# Mutations in an antibody Fv modelled against a DUF1918 domain-containing protein

The target was a DUF1918 domain-containing protein: MSFEEDDVVVLHDEHSDFDGEQGTVTQIVETMFGDANYTVSFEDGQETGVPEDNLEAADEAEDDESDADEE

Starting Fv, with heavy (HC) and light (LC) chains each numbered sequentially: VH: EVQLVQSGAEVKKPGESLKISCKGSGYIFTYHKIGWVRQMPGKGLEWMGIIRPRSGEARYSPSFQGQVTISADKSITTAYLQWSSLKASDTAMYYCARESIVNGQVNLHWGQGTLVTVSS VL: DIVMTQTPLSSPVTLGQPASISCRSSQSVLNSLGTTRFYWLQQRPGQPPRLLIYEVSNRVSGVPDRFSGSGAGTDFTLKISRVEAEDVGVYYCMQSLGGNLTFGGGTKVEIK

A model of the two together, with the target as the first chain:
């Protein structure tokens, strides 16, 4: 799992009203095929069943420069 | 509606190559893994492995590692299962499956199956 | 690999009577998130499998309430309270711990 509960993430999902927004991971489940799926809470709602590939750590999303040590 | 439509039945000889397909529709193809299941005639189900369509990464059950290739072409929303050299023991029904979780409710969506017959 | 052992291999049953299918896993199928990764599938004659029960006891949407799953530890049970003609087929238990799926050998339910 790349994320834990209470992690701050950015959603990348062109099919979501919250695309590009920062949210907080509030729940993690393991799918039958072994992936993590996340519930992400935003100011005006939440998204459930979010695949790991649709999330980015919030500090990486805010950095305009590439750096292996960035947070 | 979610649908997985598999390619038609195949009759092959040992040593021939084969690529069978599983076309997904009614969902965003790159958001969900596709798994493959073998069922030899009169036998039970065997897990073969999965493909992650977004990255192209495949992961295999130990019994099938090196025996088949699992791949996907996301531009046509299709997953593949292929053999470079078929054996008589590859005679089986092959199913593709996609998991779903909607509001905590779990399901599996299955293709109709592809019968592969390998005989001399 | 986690071995799933089903009994019985065949369960002939009179219409309207109950059926019970057992499955034992060779080790725990509880994941680090506290979820028991155990499932029941149904395969009717000539059809693909379908998921009946997920995570021990939860019925998939559209599955009749005559199907129920239970279990503790490594021992799991599927019950059909009153078998109907449409319930004929083969039932498989399945585990998915860590995405490494394995299946039981199957139990054929048939009308006698």
């Amino acid at each position: 799992m790349s994320f834990e509960e209470d992690d701050v993430v950015v959603l990348h999902d062109e099919h979501s009203d919250f695309d590009g927004e920062q949210g907080t991971v509030t729940q993690i489940v393991e799918t039958m095929f072994g992936d993590a799926n996340y519930t992400v809470s935003f100011e005006d709602g939440q998204e459930t069943g979010v695949p790991e590939d649709n999330l980015e750590a919030a500090d990486e999303a805010e950095d305009d420069e590439s750096d292996a040590d960035e947070e | 509606e979610v649908q997985l439509v598999q390619s038609g039945a195949e009759v092959k000889k040992p040593g021939e190559s084969l690529k069978i397909s599983c076309k997904g529709s009614g969902y965003i193809f790159t958001y969900h893994k596709i798994g493959w299941v073998r069922q030899m005639p009169g036998k039970g189900l065997e897990w073969m492995g999965i493909i992650r369509p977004r990255s192209g990464e495949a992961r295999y059950s130990p019994s099938f590692q090196g025996q088949v290739t699992i791949s996907a072409d996301k531009s046509i929303t299709t997953a593949y299962l292929q053999w470079s050299s078929l054996k008589a023991s590859d005679t089986a029904m092959y199913y593709c499956a996609r998991e779903s979780i909607v509001n905590g409710q779990v399901n599996l969506h299955w293709g109709q199956g592809t019968l592969v017959t390998v005989s001399s | 690999d986690i071995v799933m052992t089903q009994t019985p291999l065949s369960s002939p049953v009179t219409l309207g009577q109950p059926a019970s299918i057992s499955c034992r896993s060779s080790q725990s199928v509880l994941n680090s998130l506290g979820t028991t990764r155990f499932y029941w599938l149904q395969q009717r004659p000539g059809q693909p499998p379908r998921l009946l029960i997920y995570e021990v006891s939860n019925r998939v949407s559209g599955v009749p309430d005559r199907f129920s799953g239970s279990g503790a530890g490594t021992d799991f049970t599927l019950k059909i309270s009153r078998v109907e003609a449409e319930d004929v087929g083969v039932y498989y238990c399945m585990q998915s711990l860590g995405g490494n799926l394995t299946f039981g050998g199957g139990t054929k339910v048939e009308i006698k």

All structures and binding changes were predicted computationally, and none was confirmed by measurement.

## The HC loops and target Thr31 to Asp35

The first design combined HC I28Y and HC L108Y. HC Ile28 had rested on target His15, and HC Leu108 on target Met32 and Phe33. The binder bearing both mutations was predicted to underperform the starting Fv, which remained the current lead. No reliable complex emerged, so crowding by the larger tyrosines was only a conjecture.

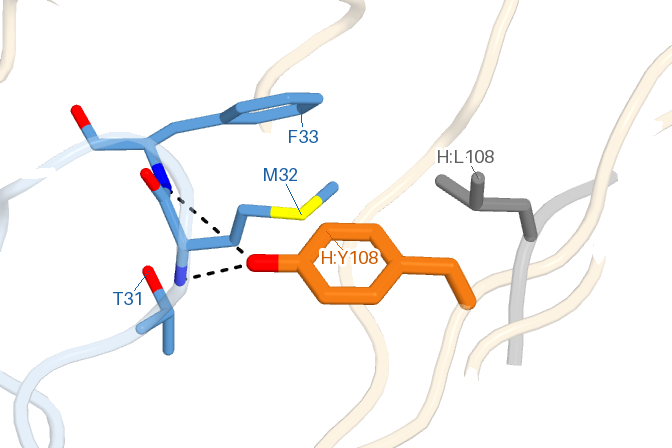
HC L108Y beside target Thr31, Met32 and Phe33, with the old side chain gray, the new one orange and target residues blue. In every panel, a dashed line is a polar contact in that particular model; the text counts only contacts that most of the models share.

HC I101S and LC M94Y replaced residues lying against target Thr31 and Met32, respectively. If these mutations were introduced, binding was expected to weaken greatly. The binder could not be placed with confidence; lost nonpolar surface or excess bulk beside target Met32 may have been responsible.

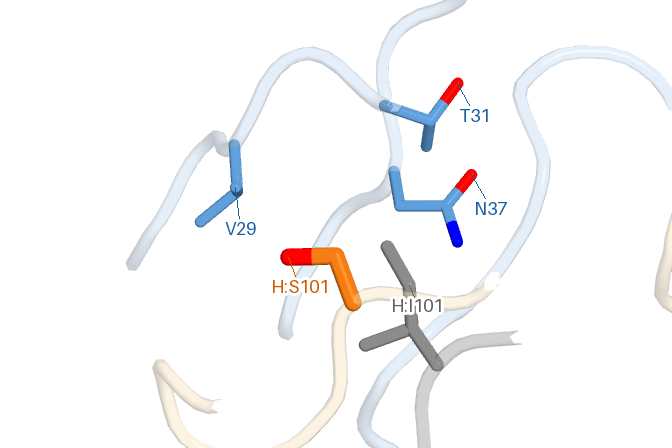
HC I101S with target Val29, Thr31 and Asn37.

HC R52K was paired with HC V106T. The arginine had formed salt bridges with target Asp35 and Asp53, while the valine only grazed target Met32. As a result of the pair, predicted affinity increased, and this design became the current lead. HC Lys52 bridged only to target Asp53, HC Thr106 remained peripheral, and HC Lys33 lost its hydrogen bond to the target Phe33 backbone. These contacts did not explain the gain.

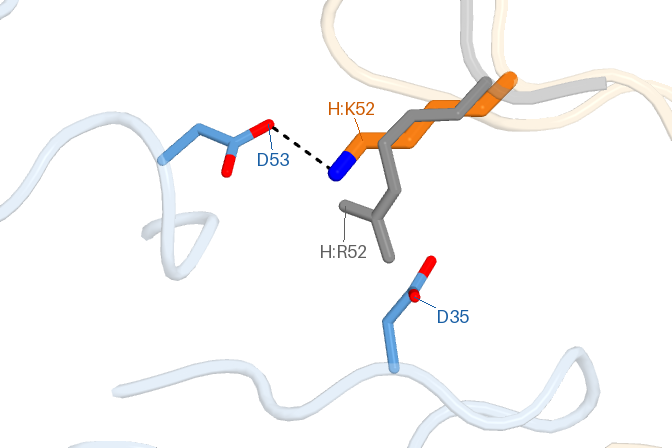
HC R52K with target Asp35 and Asp53.

## LC CDR1 and target Glu30

LC N31R and LC R37K both fell beside target Glu30. LC Asn31 had hydrogen-bonded to it, while LC Arg37 lay against it and bonded to its backbone and that of target Thr31. The variant showed much poorer predicted binding than the current lead. LC Arg31 gained a salt bridge to target Glu30, but LC Lys37 kept only the bond to that residue's backbone, and LC Leu33 lost target Val29. The added charge pairing apparently could not offset a disturbed fit.

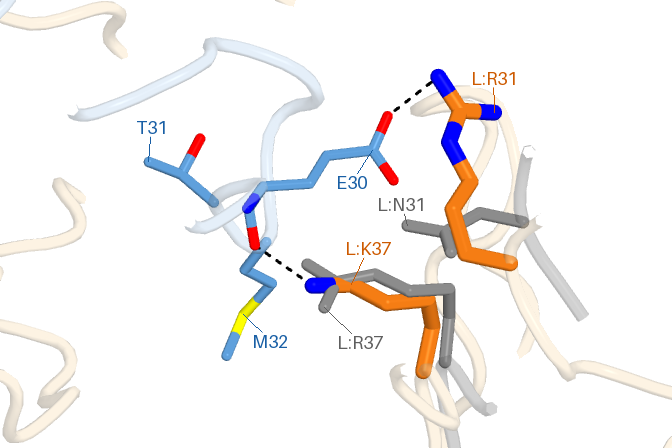
LC R37K and LC N31R with target Glu30, Thr31 and Met32.

Next, LC R37K accompanied HC R54G, which removed an arginine that had salt-bridged to target Asp53 and hydrogen-bonded to target Asn54. This binder was predicted to underperform the current lead. HC Gly54 made no lasting contact, and LC Lys37 again held only the target Glu30 backbone. Lost contact at either site could have contributed.

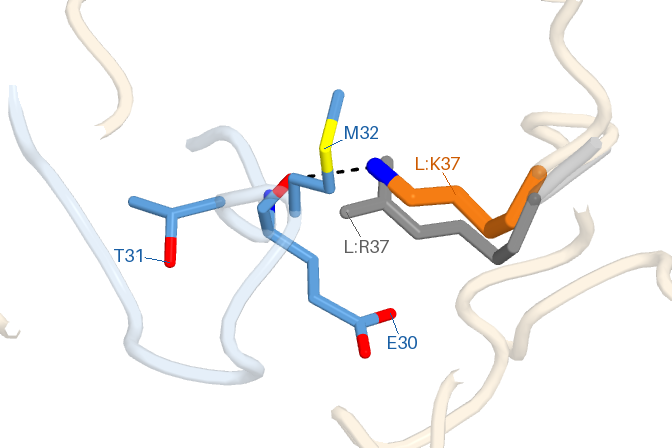
LC R37K with target Glu30, Thr31 and Met32.

LC N31Y and LC Y39V replaced the asparagine bonded to target Glu30 and a tyrosine packed against target Met32. With both introduced, binding was expected to weaken sharply. Modelling gave no dependable arrangement, although a ring might have crowded the first site and valine left a gap at the second.

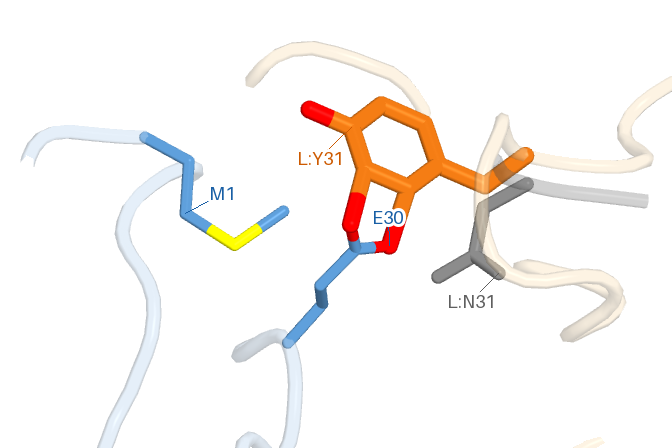
LC N31Y with target Met1 and Glu30.

LC S32M and LC L33F altered a serine with no stable contact and a leucine resting on target Met1, Ile28 and Val29. As a result, computed affinity decreased. LC Met32 found no partner, while LC Phe33 touched target Ile28 and Glu30 but neither Met1 nor Val29. A branched leucine may have matched this nonpolar patch better than a flat ring.

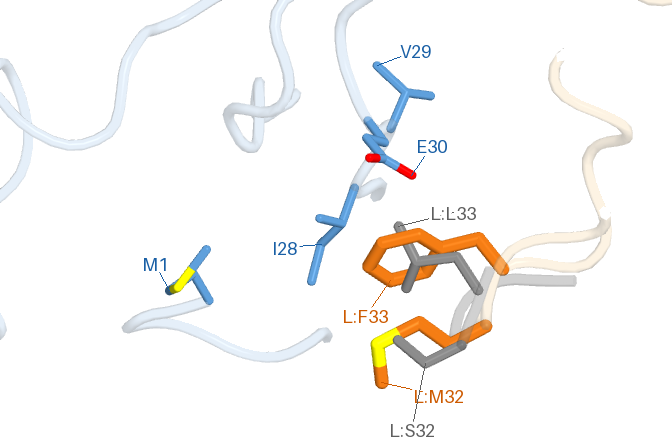
LC L33F and LC S32M with target Met1, Ile28, Val29 and Glu30.

HC K52R reverted the lysine bridging to target Asp53, and LC R37M replaced the arginine at target Glu30 and Thr31. The variant showed essentially unchanged predicted binding and was not carried forward. HC Arg52 regained target Asp35, while LC Met37 gave up the backbone hydrogen bonds but stayed against target Glu30. Packing may have mattered more there than hydrogen bonding, though the mutations could also have offset each other.

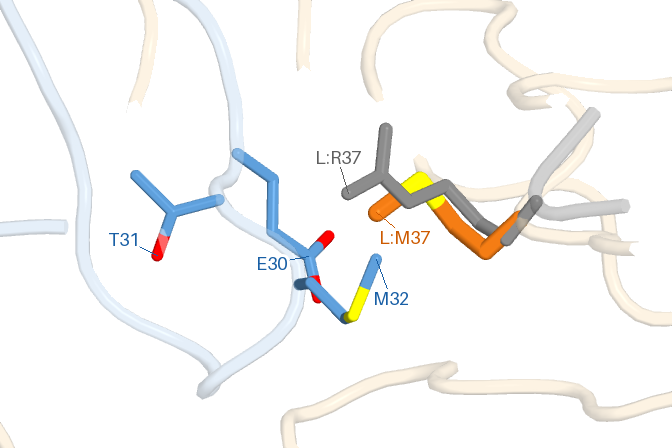
LC R37M with target Glu30, Thr31 and Met32.

HC I101T and LC N31R changed the isoleucine on target Thr31 and the asparagine bonded to target Glu30. The binder bearing them was predicted to fall far below the current lead. HC Thr101 moved to target Val29, which LC Leu33 lost, and LC Arg31 again bridged to target Glu30. The recurrence suggested that arginine fitted poorly despite its complementary charge, although it was never tested alone.

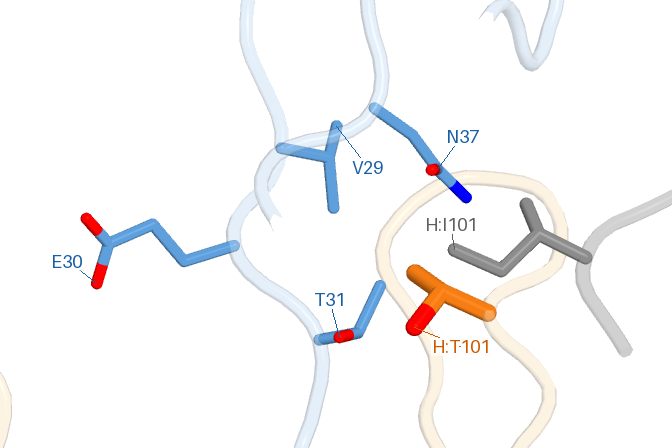
HC I101T with target Val29, Glu30, Thr31 and Asn37.

## HC CDR1 and the pocket around target Met32 and Phe33

HC Y31N and HC I101F replaced a tyrosine contacting target Asp13, Pro51 and Asn54, and the isoleucine on target Thr31. If both were introduced, binding was expected to stay about the same, so the current lead stood. HC Asn31 kept a hydrogen bond to target Asn54, HC Phe101 merely brushed target Asn37, and nearby HC lysines changed partners. The tyrosine's broad contact thus appeared replaceable.

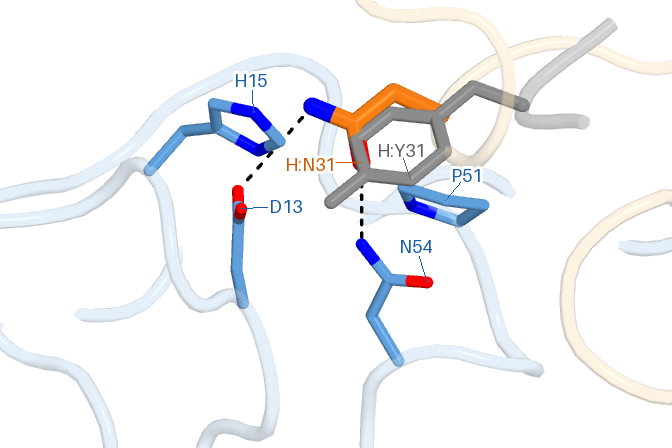
HC Y31N with target Asp13, His15, Pro51 and Asn54.

HC K52Y and LC S96W put aromatic rings in place of the lysine paired with target Asp53 and the serine against target Met32. As a result, predicted affinity fell steeply. No trustworthy structure was obtained, but tyrosine could not form a salt bridge, and tryptophan plausibly took up room needed by target Met32.

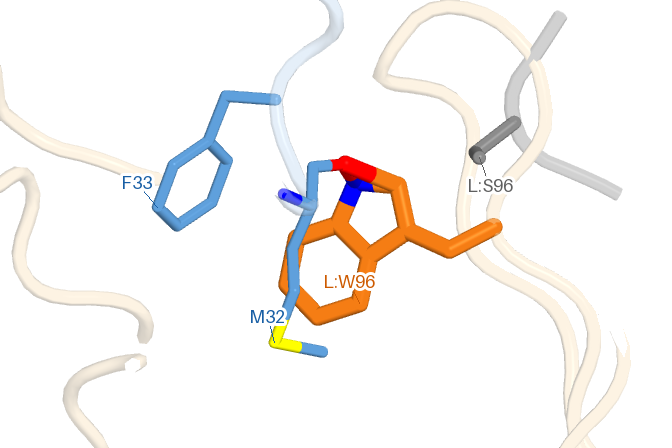
LC S96W with target Met32 and Phe33.

HC G35Y and LC G98Y enlarged two glycines, the first just reaching target Phe33 and the second hydrogen-bonding through its backbone to target Glu30. The variant showed far poorer computed binding. HC Tyr35 packed against target Phe33, but the binder shifted, LC Tyr98 had no stable contact, and HC Ile28 left target His15. The original orientation probably lacked space for one or both rings.

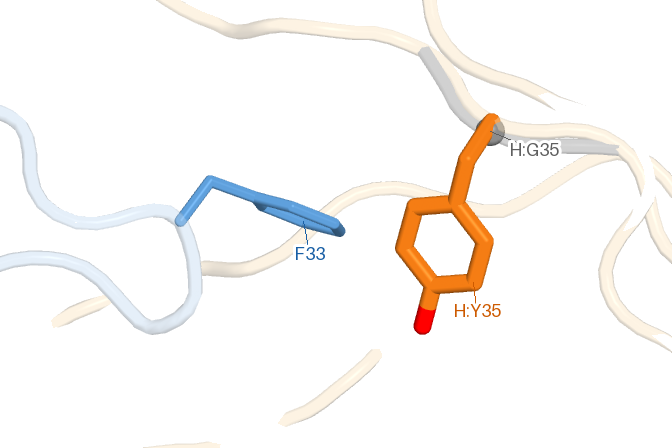
HC G35Y with target Phe33, the old binder superimposed on the new pose.

HC I50T, at an isoleucine lightly touching target Phe33, was combined with LC S96W at the serine beside target Met32. This binder was predicted to underperform the current lead by a wide margin, and its placement was uncertain. The tryptophan shared with the earlier design was the likelier cause, though it was not isolated.

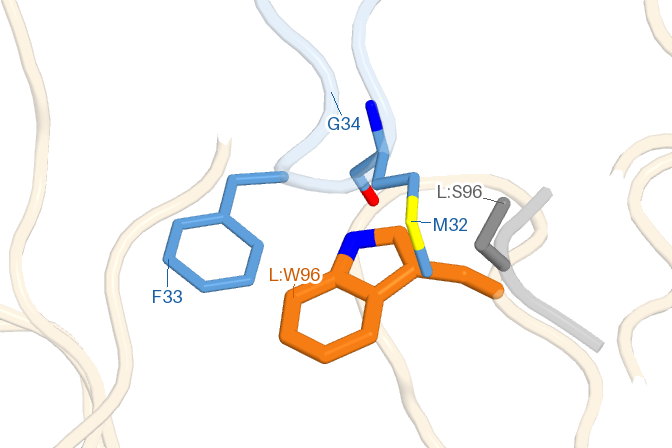
LC S96W with target Met32, Phe33 and Gly34.

HC I34Q and LC L101N brought amides near target Phe33, which the isoleucine had skimmed and the leucine had packed against. With these introduced, binding was expected to weaken. HC Gln34 stayed marginal, while LC Asn101 traded the ring contact for a hydrogen bond to the target Met32 backbone. A polar bond was probably a poor substitute for nonpolar cover.

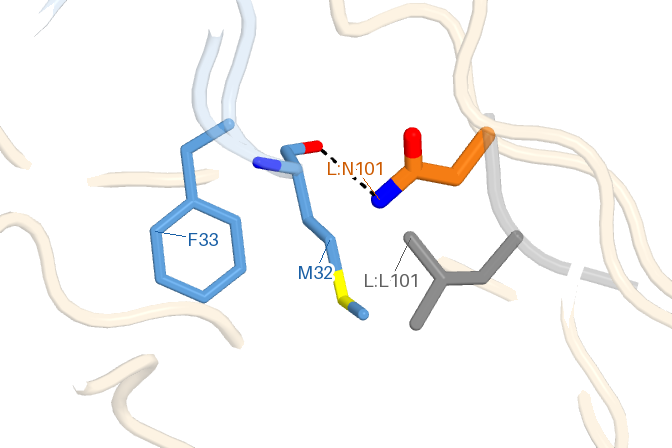
LC L101N with target Met32 and Phe33.

## The acidic flanks of the interface

HC Y31A removed the ring contacting target Asp13, Pro51 and Asn54, and LC S32R replaced a serine with no steady partner. As a result, modelled affinity decreased. LC Arg32 reached target Met1 and formed a salt bridge with target Glu4, but HC Ala31 made no lasting contact and HC Arg54 lost its bond to target Asn54. Unlike asparagine, alanine could not hydrogen-bond to target Asn54, which may have mattered.

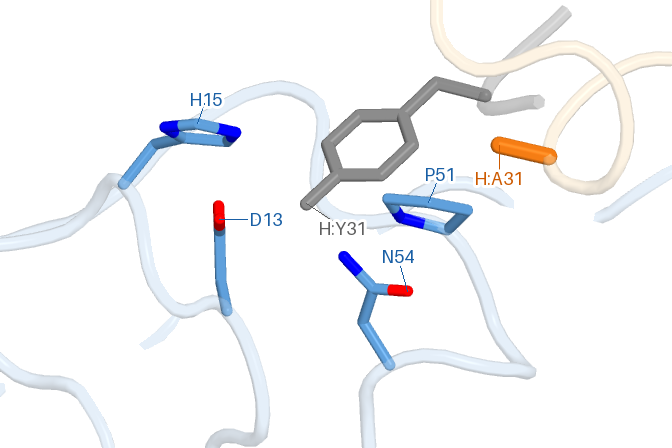
HC Y31A with target Asp13, His15, Pro51 and Asn54.

LC N31E and LC S96T changed the asparagine bonded to target Glu30 and the serine against target Met32. The variant showed much poorer predicted binding. LC Thr96 kept its packing and added a bond to the target Met32 backbone, but LC Glu31 sat close to target Glu30. Repulsion between the carboxylates was a likely contributor.

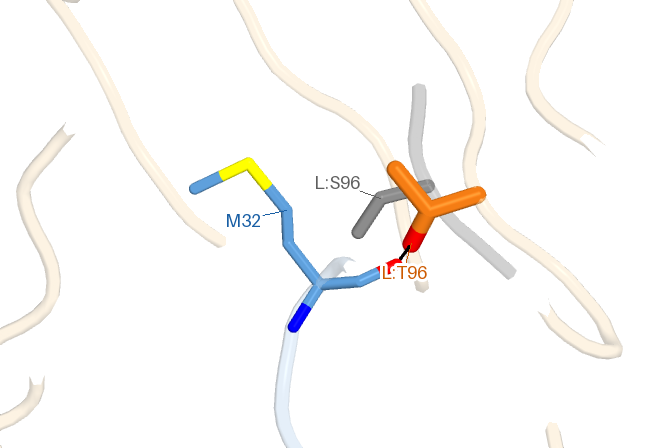
LC S96T with target Met32.

HC R54K and LC R37M replaced the arginine at target Asp53 and Asn54 and the one at target Glu30 and Thr31. The binder bearing them was predicted to perform like the current lead, which was retained. HC Lys54 kept only the hydrogen bond to target Asn54, and LC Met37 lay against target Glu30. These contacts, both missing with glycine and lysine at the same positions, may have been sufficient.

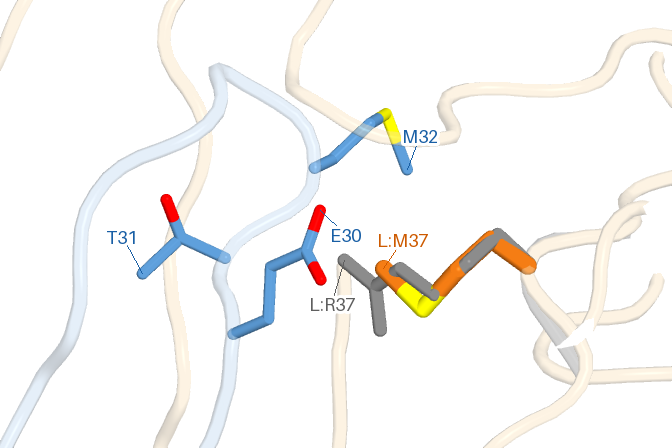
LC R37M with target Glu30, Thr31 and Met32.

HC Y31N, at the tyrosine contacting target Asp13, Pro51 and Asn54, was paired with HC S55K, at a serine lacking stable contact. If both were introduced, binding was expected to improve, and this design became the current lead. HC Asn31 bonded to target Asn54, HC Lys55 settled against target Asp53, and HC Lys52 took over the salt bridge to target Asp35 from HC Lys33. Extra positive charge probably suited this acidic patch, although neither mutation was tested alone.

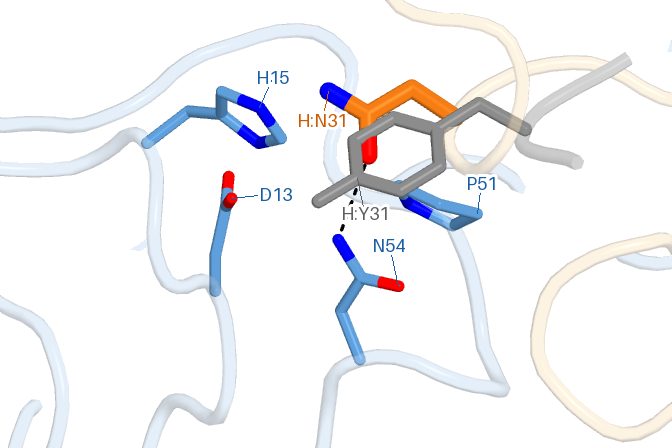
HC Y31N with target Asp13, His15, Pro51 and Asn54.

## The whole interface

The best design carried HC Y31N, R52K, S55K and V106T with an unchanged LC: VH: EVQLVQSGAEVKKPGESLKISCKGSGYIFTNHKIGWVRQMPGKGLEWMGIIKPRKGEARYSPSFQGQVTISADKSITTAYLQWSSLKASDTAMYYCARESIVNGQTNLHWGQGTLVTVSS VL: DIVMTQTPLSSPVTLGQPASISCRSSQSVLNSLGTTRFYWLQQRPGQPPRLLIYEVSNRVSGVPDRFSGSGAGTDFTLKISRVEAEDVGVYYCMQSLGGNLTFGGGTKVEIK

It was predicted to bind far better than the starting Fv, and its interface was modelled with moderate confidence.

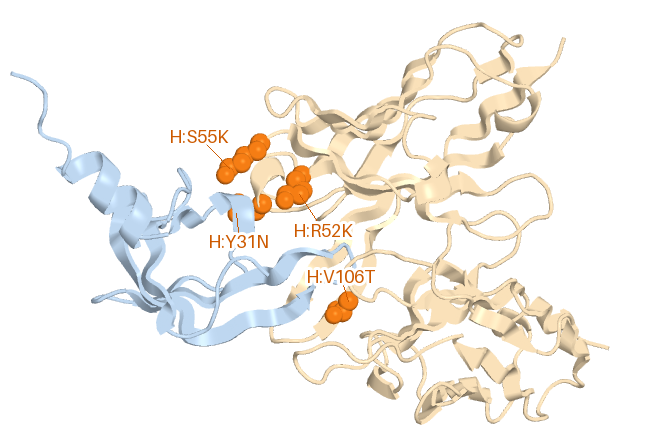
The final complex, with the target pale blue, the binder pale orange and side chains that differ from the start as orange spheres.

The predictions favored a close-fitting, largely nonpolar pocket for target Met32 and Phe33, lined by HC Trp47, Ile50 and Leu108 and LC Tyr39, Met94, Ser96 and Leu101, with HC Glu99 bonding to the target backbone. Alongside it, they favored isoleucine at HC 101, leucine at LC 33, neutral asparagine at LC 31, and a side chain at LC 37 that packed against target Glu30, as arginine and methionine did. Near target Asp35, Asp53 and Asn54, they favored basic residues at HC 52, 54 and 55 and a hydrogen-bonding side chain at HC 31.

Although paired mutations left individual effects uncertain, the predictions argued against new aromatic bulk in or beside the pocket, polar replacements for its nonpolar lining, charged or large residues at LC 31, and side chains at HC 31 or 54 too short to reach target Asn54.